Mutations in a minibinder against a Naegleria CENP-V/GFA domain-containing protein

Target sequence, possibly one domain of the protein: MQILTFSCHCGFMQCETAQSPESLQNLQVLDCNCSICKKKGFLHHIVSESNFVLKSPSSLSDLGCYTFQTHVAKHYFCPKCGICTFYKPRSNPDGWSVNMRCIVDECKVDYQVEKFDGENWEENAAAIKHLSE

Starting minibinder, 92 residues: GEEPVVRLAFDTKGNPRIVYEEGKDPRLVLRELKKLRKEALEVQDFFLEEARERGDKRLARQIEKRRKYMEKVFRKAIKEVEEEIEEAERRQ

Co-folded model of the target and the binder:
Amino acid sequence: MQILTFSCHCGFMQCETAQSPESLQNLQVLDCNCSICKKKGFLHHIVSESNFVLKSPSSLSDLGCYTFQTHVAKHYFCPKCGICTFYKPRSNPDGWSVNMRCIVDECKVDYQVEKFDGENWEENAAAIKHLSE
Amino acid sequence: GEEPVVRLAFDTKGNPRIVYEEGKDPRLVLRELKKLRKEALEVQDFFLEEARERGDKRLARQIEKRRKYMEKVFRKAIKEVEEEIEEAERRQ
Repeated sequence: MQILTFSCHCGFMQCETAQSPESLQNLQVLDCNCSICKKKGFLHHIVSESNFVLKSPSSLSDLGCYTFQTHVAKHYFCPKCGICTFYKPRSNPDGWSVNMRCIVDECKVDYQVEKFDGENWEENAAAIKHLSE
Repeated sequence: GEEPVVRLAFDTKGNPRIVYEEGKDPRLVLRELKKLRKEALEVQDFFLEEARERGDKRLARQIEKRRKYMEKVFRKAIKEVEEEIEEAERRQ
């Protein structure tokens, strides 16, 4: 088991994920083509709720939160520096998507980037549902 | 991919729930449920140990509360499945 630590630029918004040795050997992140993901430059490290802890701040209510359309996805961001360190995705409401670009430099890990067609969410969400289960 | 027999799911508030299909063999469900419980609690224990080693008391307390609630949810689900098995055996 290894902890991966993620932070915004200023350090206010931080989380940790837990990864097994097997998961680390085959760690895959998703590059989603949908508009908001492209604009954020987000590389999706999707984990279950049980493999995620909010390190800072002490409550999600202290973060900025953006929702749109169906208001299902909760796009959290640091209220100080604006970085979208993690969010609650529509595709995986029982988990989290953590921005791999926000990994703390001491947590170097190899990963494979895969393209994901998020513009056709209903057709493709089933293929990634297991990542948070 | 093959769907798991038993899943740990979470509601919009982050509270854990156990999900499995009715009609599945309850002995298979019980076996997978105990396996899932072991795996899930081991992850919480790993997070907890790491937080304590760093002296992060607030995070450790948060993880402890989540672990206790997860254990209660698993215990309830296991009891329900065990009762299904016992009831089925009494009918034989």

The site on this CENP-V/GFA domain-containing protein centred on strands bearing Ile3, Ala18 and Val53, bordered by the charged Glu16 and Lys55 and a loop from Glu49 to Asn51. The binder met it with two helices and its first strand. All structures and effects on binding here were computed, and are plausible estimates rather than measurements. Each step mutated the best binder so far, called the reference, and was compared with it.

Step 1 put arginine in place of Glu3 and threonine in place of Phe47. Glu3 lay in a loop near the target's Glu133, while Phe47, on the first helix, covered a target patch including Ile3, Ala18 and Val53. The variant was predicted to bind far worse and was dropped. It could not be placed reliably on the target, perhaps because threonine was too small to fill that hydrophobic patch.

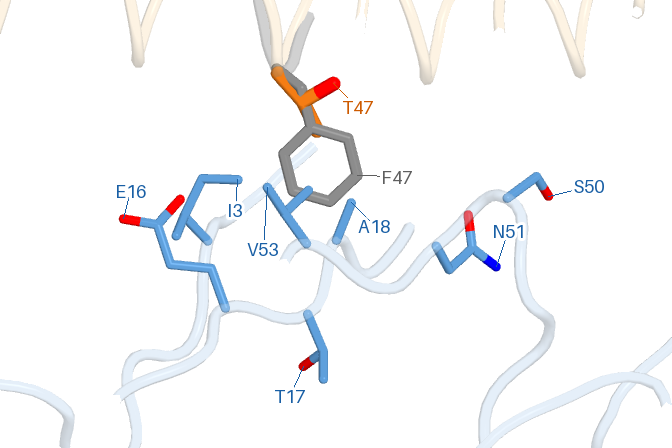
Threonine (orange) in place of Phe47 (gray), with target residues in blue, including Ile3, Ala18 and Val53. In every panel, a dashed line is a polar contact in that particular model; only those that persist from model to model count as bonds in the text.

Step 2 put valine in place of Ala9 and leucine in place of Arg58. Ala9, on the first strand, grazed the target's Asp94; Arg58, on the second helix, hydrogen-bonded to the target's Lys55 backbone and leaned on its Ser58. The modelled interface deteriorated, and the reference stood. Val9 gained nothing and Leu58 made no lasting contact, so the lost hydrogen bond was a likely cause.

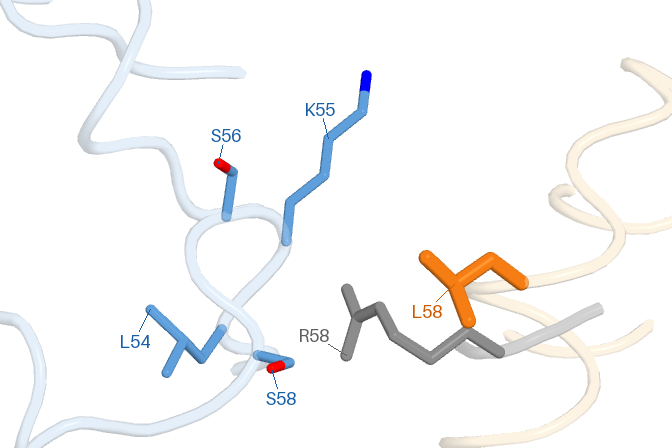
Leucine in place of Arg58, near target Lys55 and Ser58.

Step 3 put asparagine in place of both Arg7, a strand residue near the target's Lys129, and Phe46, a first-helix residue lying across target Met1, Gln2 and Ile3. The pair was far inferior by the score and was discarded. Asn7 only brushed target Glu133, and Asn46 kept only target Met1. A short polar side chain probably covered the target's N-terminus poorly.

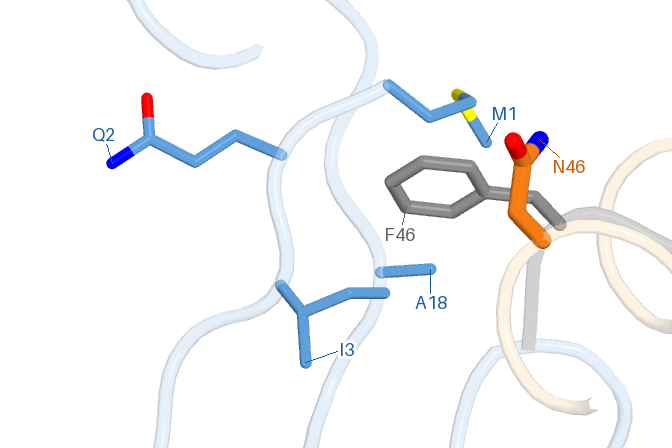
Asparagine in place of Phe46, with target Met1, Gln2, Ile3 and Ala18.

Step 4 put tyrosine in place of Phe10 and glutamate in place of Gln44. Phe10, on the first strand, rested on target Glu49, and Gln44, on the first helix, hydrogen-bonded to the target's Ser50 backbone. The mutations were predicted to be very harmful and were not kept. Tyr10 still met Glu49, but Glu44 hardly reached Ser50, and binder Arg66 lost its bond to the Glu49 backbone. Glutamate lacks glutamine's hydrogen-bond donor, which may have outweighed new bonds made by binder Arg58 and Gln62.

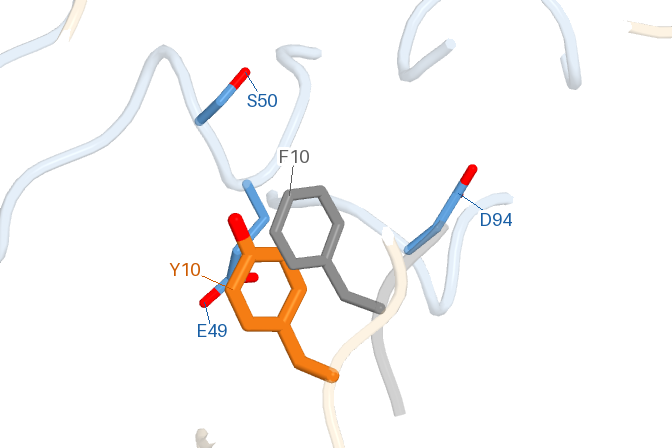
Tyrosine in place of Phe10, beside target Glu49, Ser50 and Asp94.

Step 5 put arginine in place of Phe10 and isoleucine in place of Val43. Phe10 touched target Glu49, and Val43, on the first helix, touched target Met1 and Asn51. The variant was predicted to bind better and became the reference. Arg10 formed a salt bridge with Glu49 and lay against target Trp96, while Ile43 sat on target Ser50 and Asn51. Binder Leu8 and Ala9 also gained packing. Charge pairing plausibly helped despite the target's nearby Lys88, though neither mutation was tested alone.

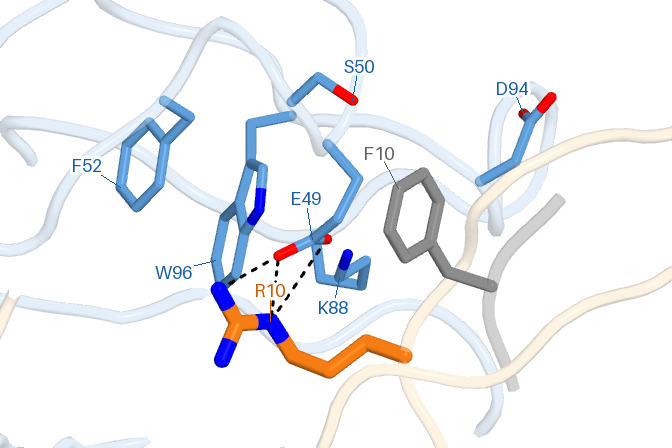
Arginine in place of Phe10, with target Glu49, Lys88 and Trp96.

Step 6 put valine in place of Ala9, now against target Asp94, and leucine in place of Phe47, on the target's central patch. The result was inferior by the score and was set aside. Val9 added target Pro93. Leu47 held the target's Ile3, Ala18 and Val53 but lost its Glu16, Thr17 and Asn51, suggesting that the ring's breadth mattered as well as its hydrophobicity.

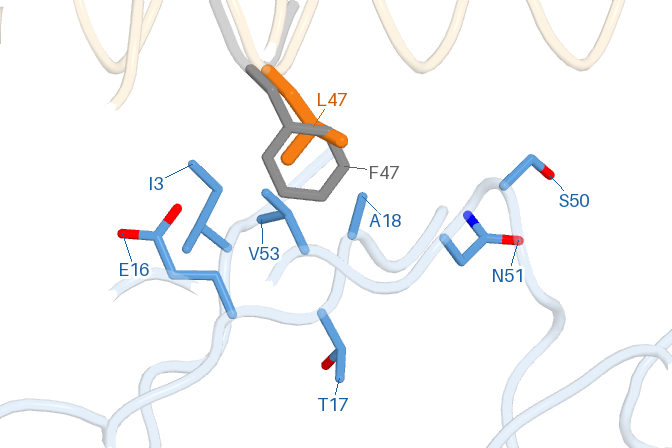
Leucine in place of Phe47, with target Ile3, Ala18, Asn51 and Val53.

Step 7 put lysine in place of Arg7, by now salt-bridged to target Asp94, and tyrosine in place of Asp56, a loop residue skimming target Lys55. The variant was predicted to bind worse and was dropped. Lys7 kept the bridge and Tyr56 settled against Lys55, while binder Leu8 left target Ser50. These contacts did not clearly explain the decline.

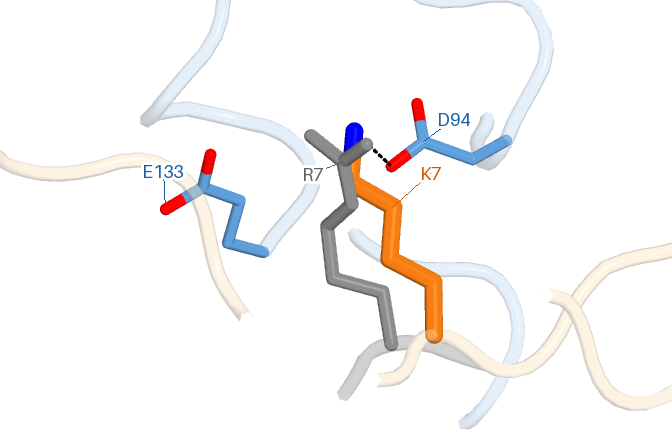
Lysine in place of Arg7, with target Asp94 and Glu133.

Step 8 put phenylalanine in place of Leu8 and tryptophan in place of Phe46. Leu8, on the first strand, touched target Glu49 and Ser50; Phe46 covered target Met1, Gln2, Ile3 and Ala18. The modelled interface deteriorated sharply, and neither was kept. Phe8 retained only Glu49, Trp46 only Met1, and binder Arg58 lost its hydrogen bonds. The bulkier side chains probably prevented a close fit.

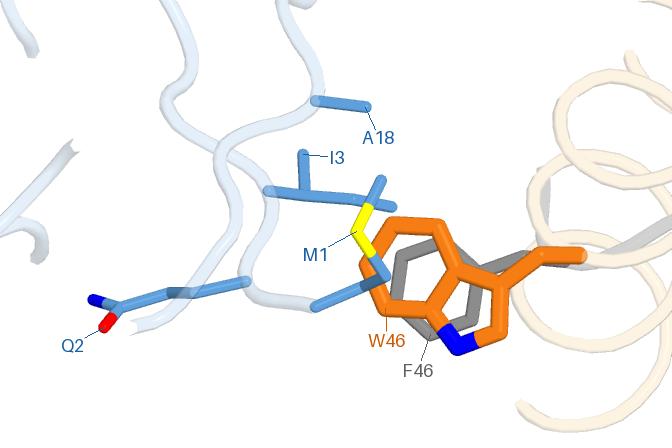
Tryptophan in place of Phe46, beside target Met1, Gln2, Ile3 and Ala18.

Step 9 put glutamine in place of Arg58 and tryptophan in place of Ile63, both on the second helix. Arg58 hydrogen-bonded to target Lys55 and Ser58, and Ile63 rested on target Val53. The variant was far inferior by the score and was rejected. No dependable binding arrangement emerged; glutamine may have fallen short, or tryptophan may have crowded Val53.

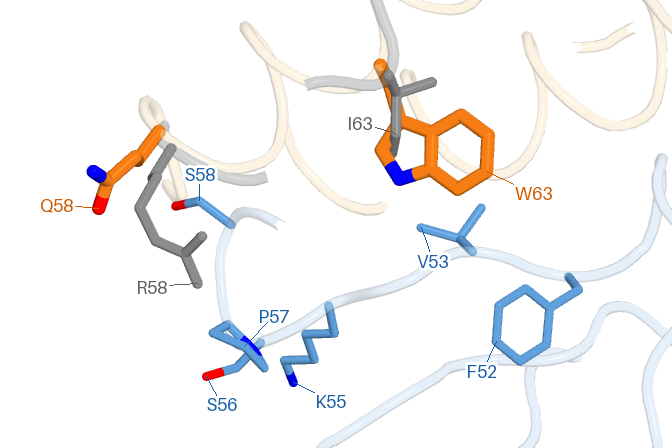
Glutamine in place of Arg58 and tryptophan in place of Ile63, overlaid on the reference pose near target Val53, Lys55 and Ser58.

Step 10 put methionine in place of Leu8, on target Glu49 and Ser50, and arginine in place of Glu50, which reached target Ile3 from the first helix. The pair was predicted to be harmful, and the reference stayed. Met8 lost Ser50, Arg50 still met Ile3, and binder Phe47 regained target Phe52. Either the lost packing or the charge reversal could have been responsible.

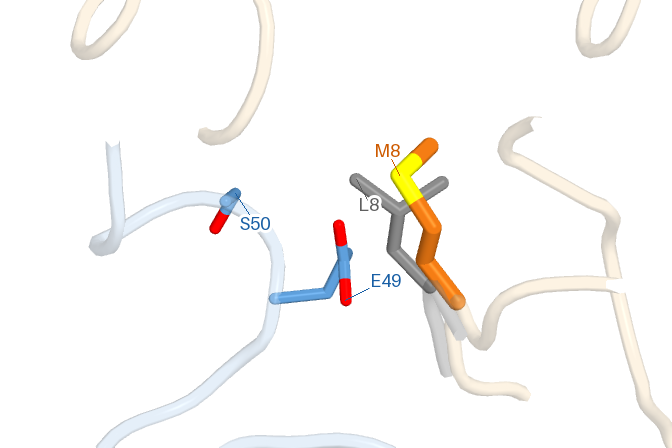
Methionine in place of Leu8, with target Glu49 and Ser50.

Step 11 put leucine in place of Ala9, on target Asp94, and isoleucine in place of Ala40, a first-helix residue just within reach of target Ser50. The variant was predicted to bind much worse and was discarded. Both new side chains packed against those same partners, but binder Gln44 and Leu8 lost their hold on Ser50, and binder Arg10 left target Trp96. The added bulk seemingly displaced useful neighbours.

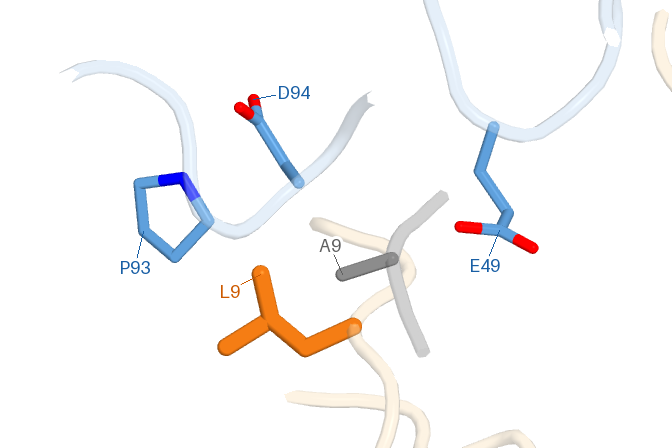
Leucine in place of Ala9, near target Glu49, Pro93 and Asp94.

Step 12 put tyrosine in place of Gln44 and histidine in place of Arg54, both on the first helix. Gln44 bonded to the target's Ser50 backbone, and Arg54 formed a salt bridge with target Glu16, close to target Lys55. The mutations were predicted to be very harmful and were dropped. The binder's placement became uncertain, possibly because neither ring could reproduce the original polar interaction.

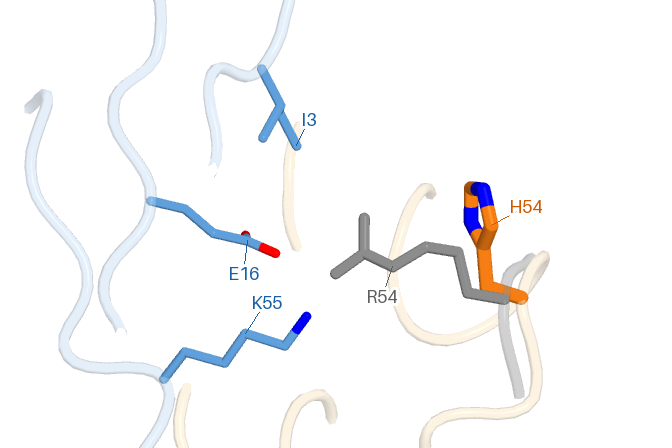
Histidine in place of Arg54, overlaid on the reference pose with target Ile3, Glu16 and Lys55.

Step 13 put isoleucine in place of Arg54 and leucine in place of Arg58, the partners of target Glu16 and of target Lys55 and Ser58, respectively. The variant was far inferior by the score and was not kept. It yielded no trustworthy complex. Aliphatic side chains can form neither salt bridges nor hydrogen bonds, which probably left this polar edge unanchored.

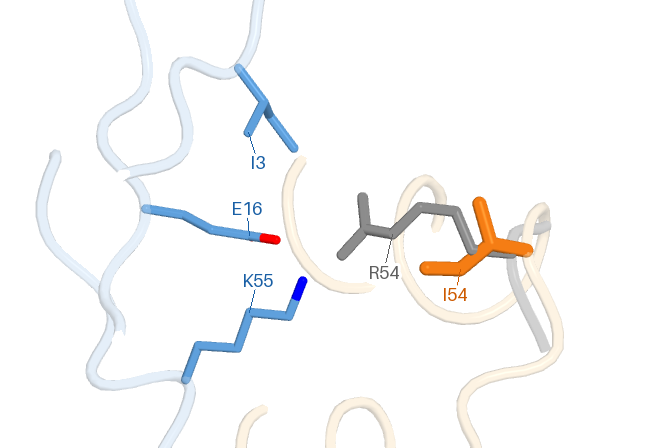
Isoleucine in place of Arg54, overlaid on the reference pose with target Ile3, Glu16 and Lys55.

Step 14 put valine in place of Arg54, paired with target Glu16, and tyrosine in place of Gln62, a second-helix residue grazing target Leu54, Lys55 and Ser58. The modelled interface deteriorated greatly, and the reference stood. Val54 had no stable contact, Tyr62 met target Val53, and the binder shifted, losing packing at its Leu8 and Arg10. The missing salt bridge was again a plausible cause.

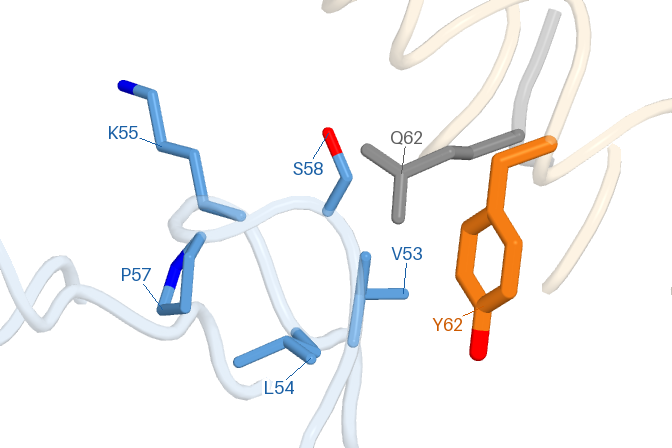
Tyrosine in place of Gln62, with target Val53, Leu54, Lys55 and Ser58.

Step 15 put aspartate in place of Gly14 and tyrosine in place of Leu59. Gly14, on the second strand, had no consistent contact, and Leu59, on the second helix, touched target Lys55. The modelled interface improved, and this became the reference. Asp14 reached target Leu60. Tyr59 spread over target Glu16, Val53 and Lys55 and hydrogen-bonded to Glu16, although binder Arg58 lost its bond to target Ser58. A hydroxyl-bearing ring likely suited this partly charged surface, but Asp14 may have contributed too.

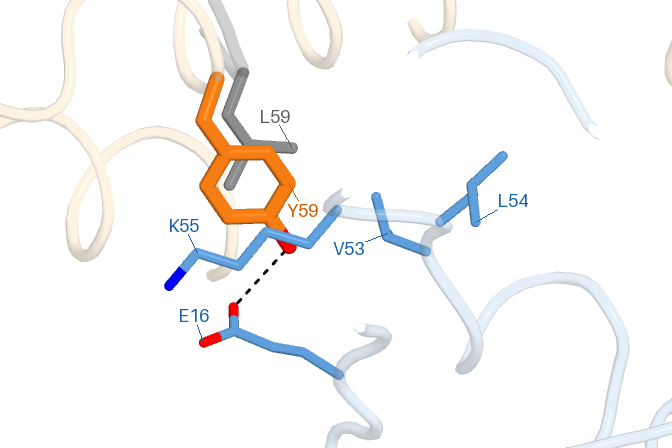
Tyrosine in place of Leu59, with target Glu16, Val53 and Lys55.

Step 16 put methionine in place of Ala9, on target Asp94, and glycine in place of Val19, a second-strand residue with no regular target partner. The variant was superior by the score and became the reference. Met9 covered target Pro93 as well as Asp94, while Gly19 remained out of contact. Methionine's flexibility may have let it fit without disturbing its neighbours, though an indirect effect of Gly19 could not be excluded.

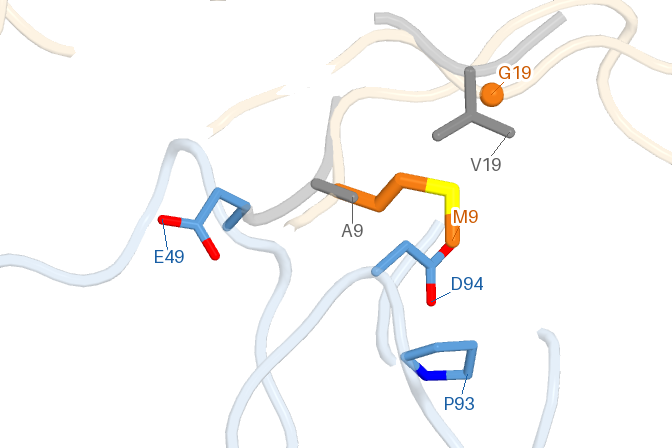
Methionine in place of Ala9 and glycine in place of Val19, with target Glu49, Pro93 and Asp94.

Step 17 put glycine in place of Asp14 and leucine in place of Tyr59, restoring the starting residues. Asp14 by now touched target Leu60, salt-bridged to target Lys74 and hydrogen-bonded to target Tyr76; Tyr59 held target Glu16, Val53 and Lys55. The reversal was predicted to bind worse and was dropped. Gly14 lost those contacts, Leu59 kept only Lys55, and binder Arg66 came off Val53. This supported the Asp14 and Tyr59 pair without separating their effects.

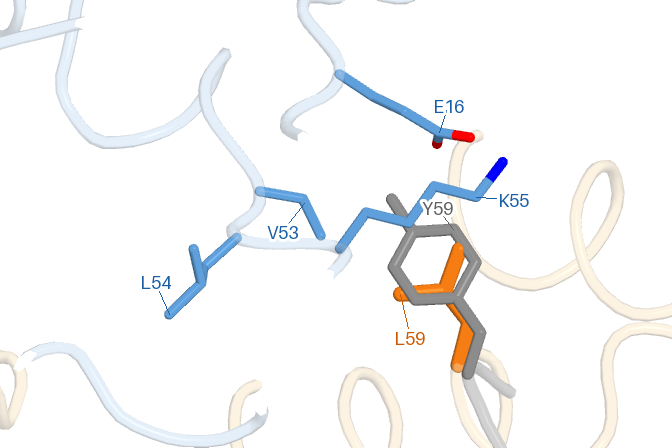
Leucine in place of Tyr59, beside target Glu16, Val53 and Lys55.

Step 18 put glutamate in place of Asp56, which brushed target Lys55, and arginine in place of Gln62, now bonded to the target's Leu54 backbone. The pair was predicted to be harmful and was not kept. Glu56 salt-bridged to Lys55 but approached target Glu16, and Arg62 bonded to the Leu54 and Lys55 backbones. The binder shifted, and its Arg7 and Met9 lost packing on target Asp94 and Pro93. Charge repulsion or the shift may have outweighed the new contacts.

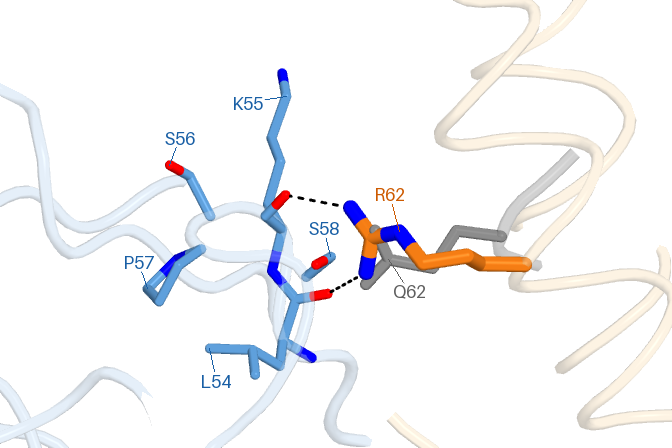
Arginine in place of Gln62, with target Leu54, Lys55 and Ser58.

The best design came from step 16. It carried Met9, Arg10, Asp14, Gly19, Ile43 and Tyr59, and was predicted to bind far better than the start.

Final sequence: GEEPVVRLMRDTKDNPRIGYEEGKDPRLVLRELKKLRKEALEIQDFFLEEARERGDKRYARQIEKRRKYMEKVFRKAIKEVEEEIEEAERRQ

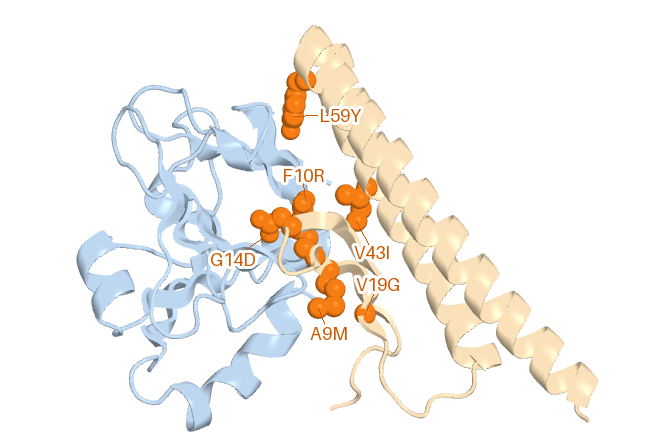
The final complex, with the target pale blue, the binder pale orange and the side chains that differ from the start as orange spheres.

The predictions favored a binder with an aromatic centre: Phe47 on the target's Ile3, Ala18 and Val53, and Phe46 along its N-terminus. Around these they favored complementary charges, with binder Arg10, Arg54, Arg7 and Asp14 facing target Glu49, Glu16, Asp94 and Lys74, respectively. Binder Gln44, Arg58, Gln62 and Arg66 supplied hydrogen bonds to the target's backbone. The preferred packing came from Leu8 and Ile43 at the target's Glu49 loop, a flexible Met9 at its Pro93, and Tyr59 across its Val53 and Glu16.

Because mutations came in pairs, lessons about single positions remained inferences. The predictions disfavored variants that shrank either phenylalanine, added bulk at binder positions 8, 40, 46 or 63, or replaced the binder's Gln44, Arg54 or Arg58. New contacts generally did not pay when they came with a shift of the whole binder.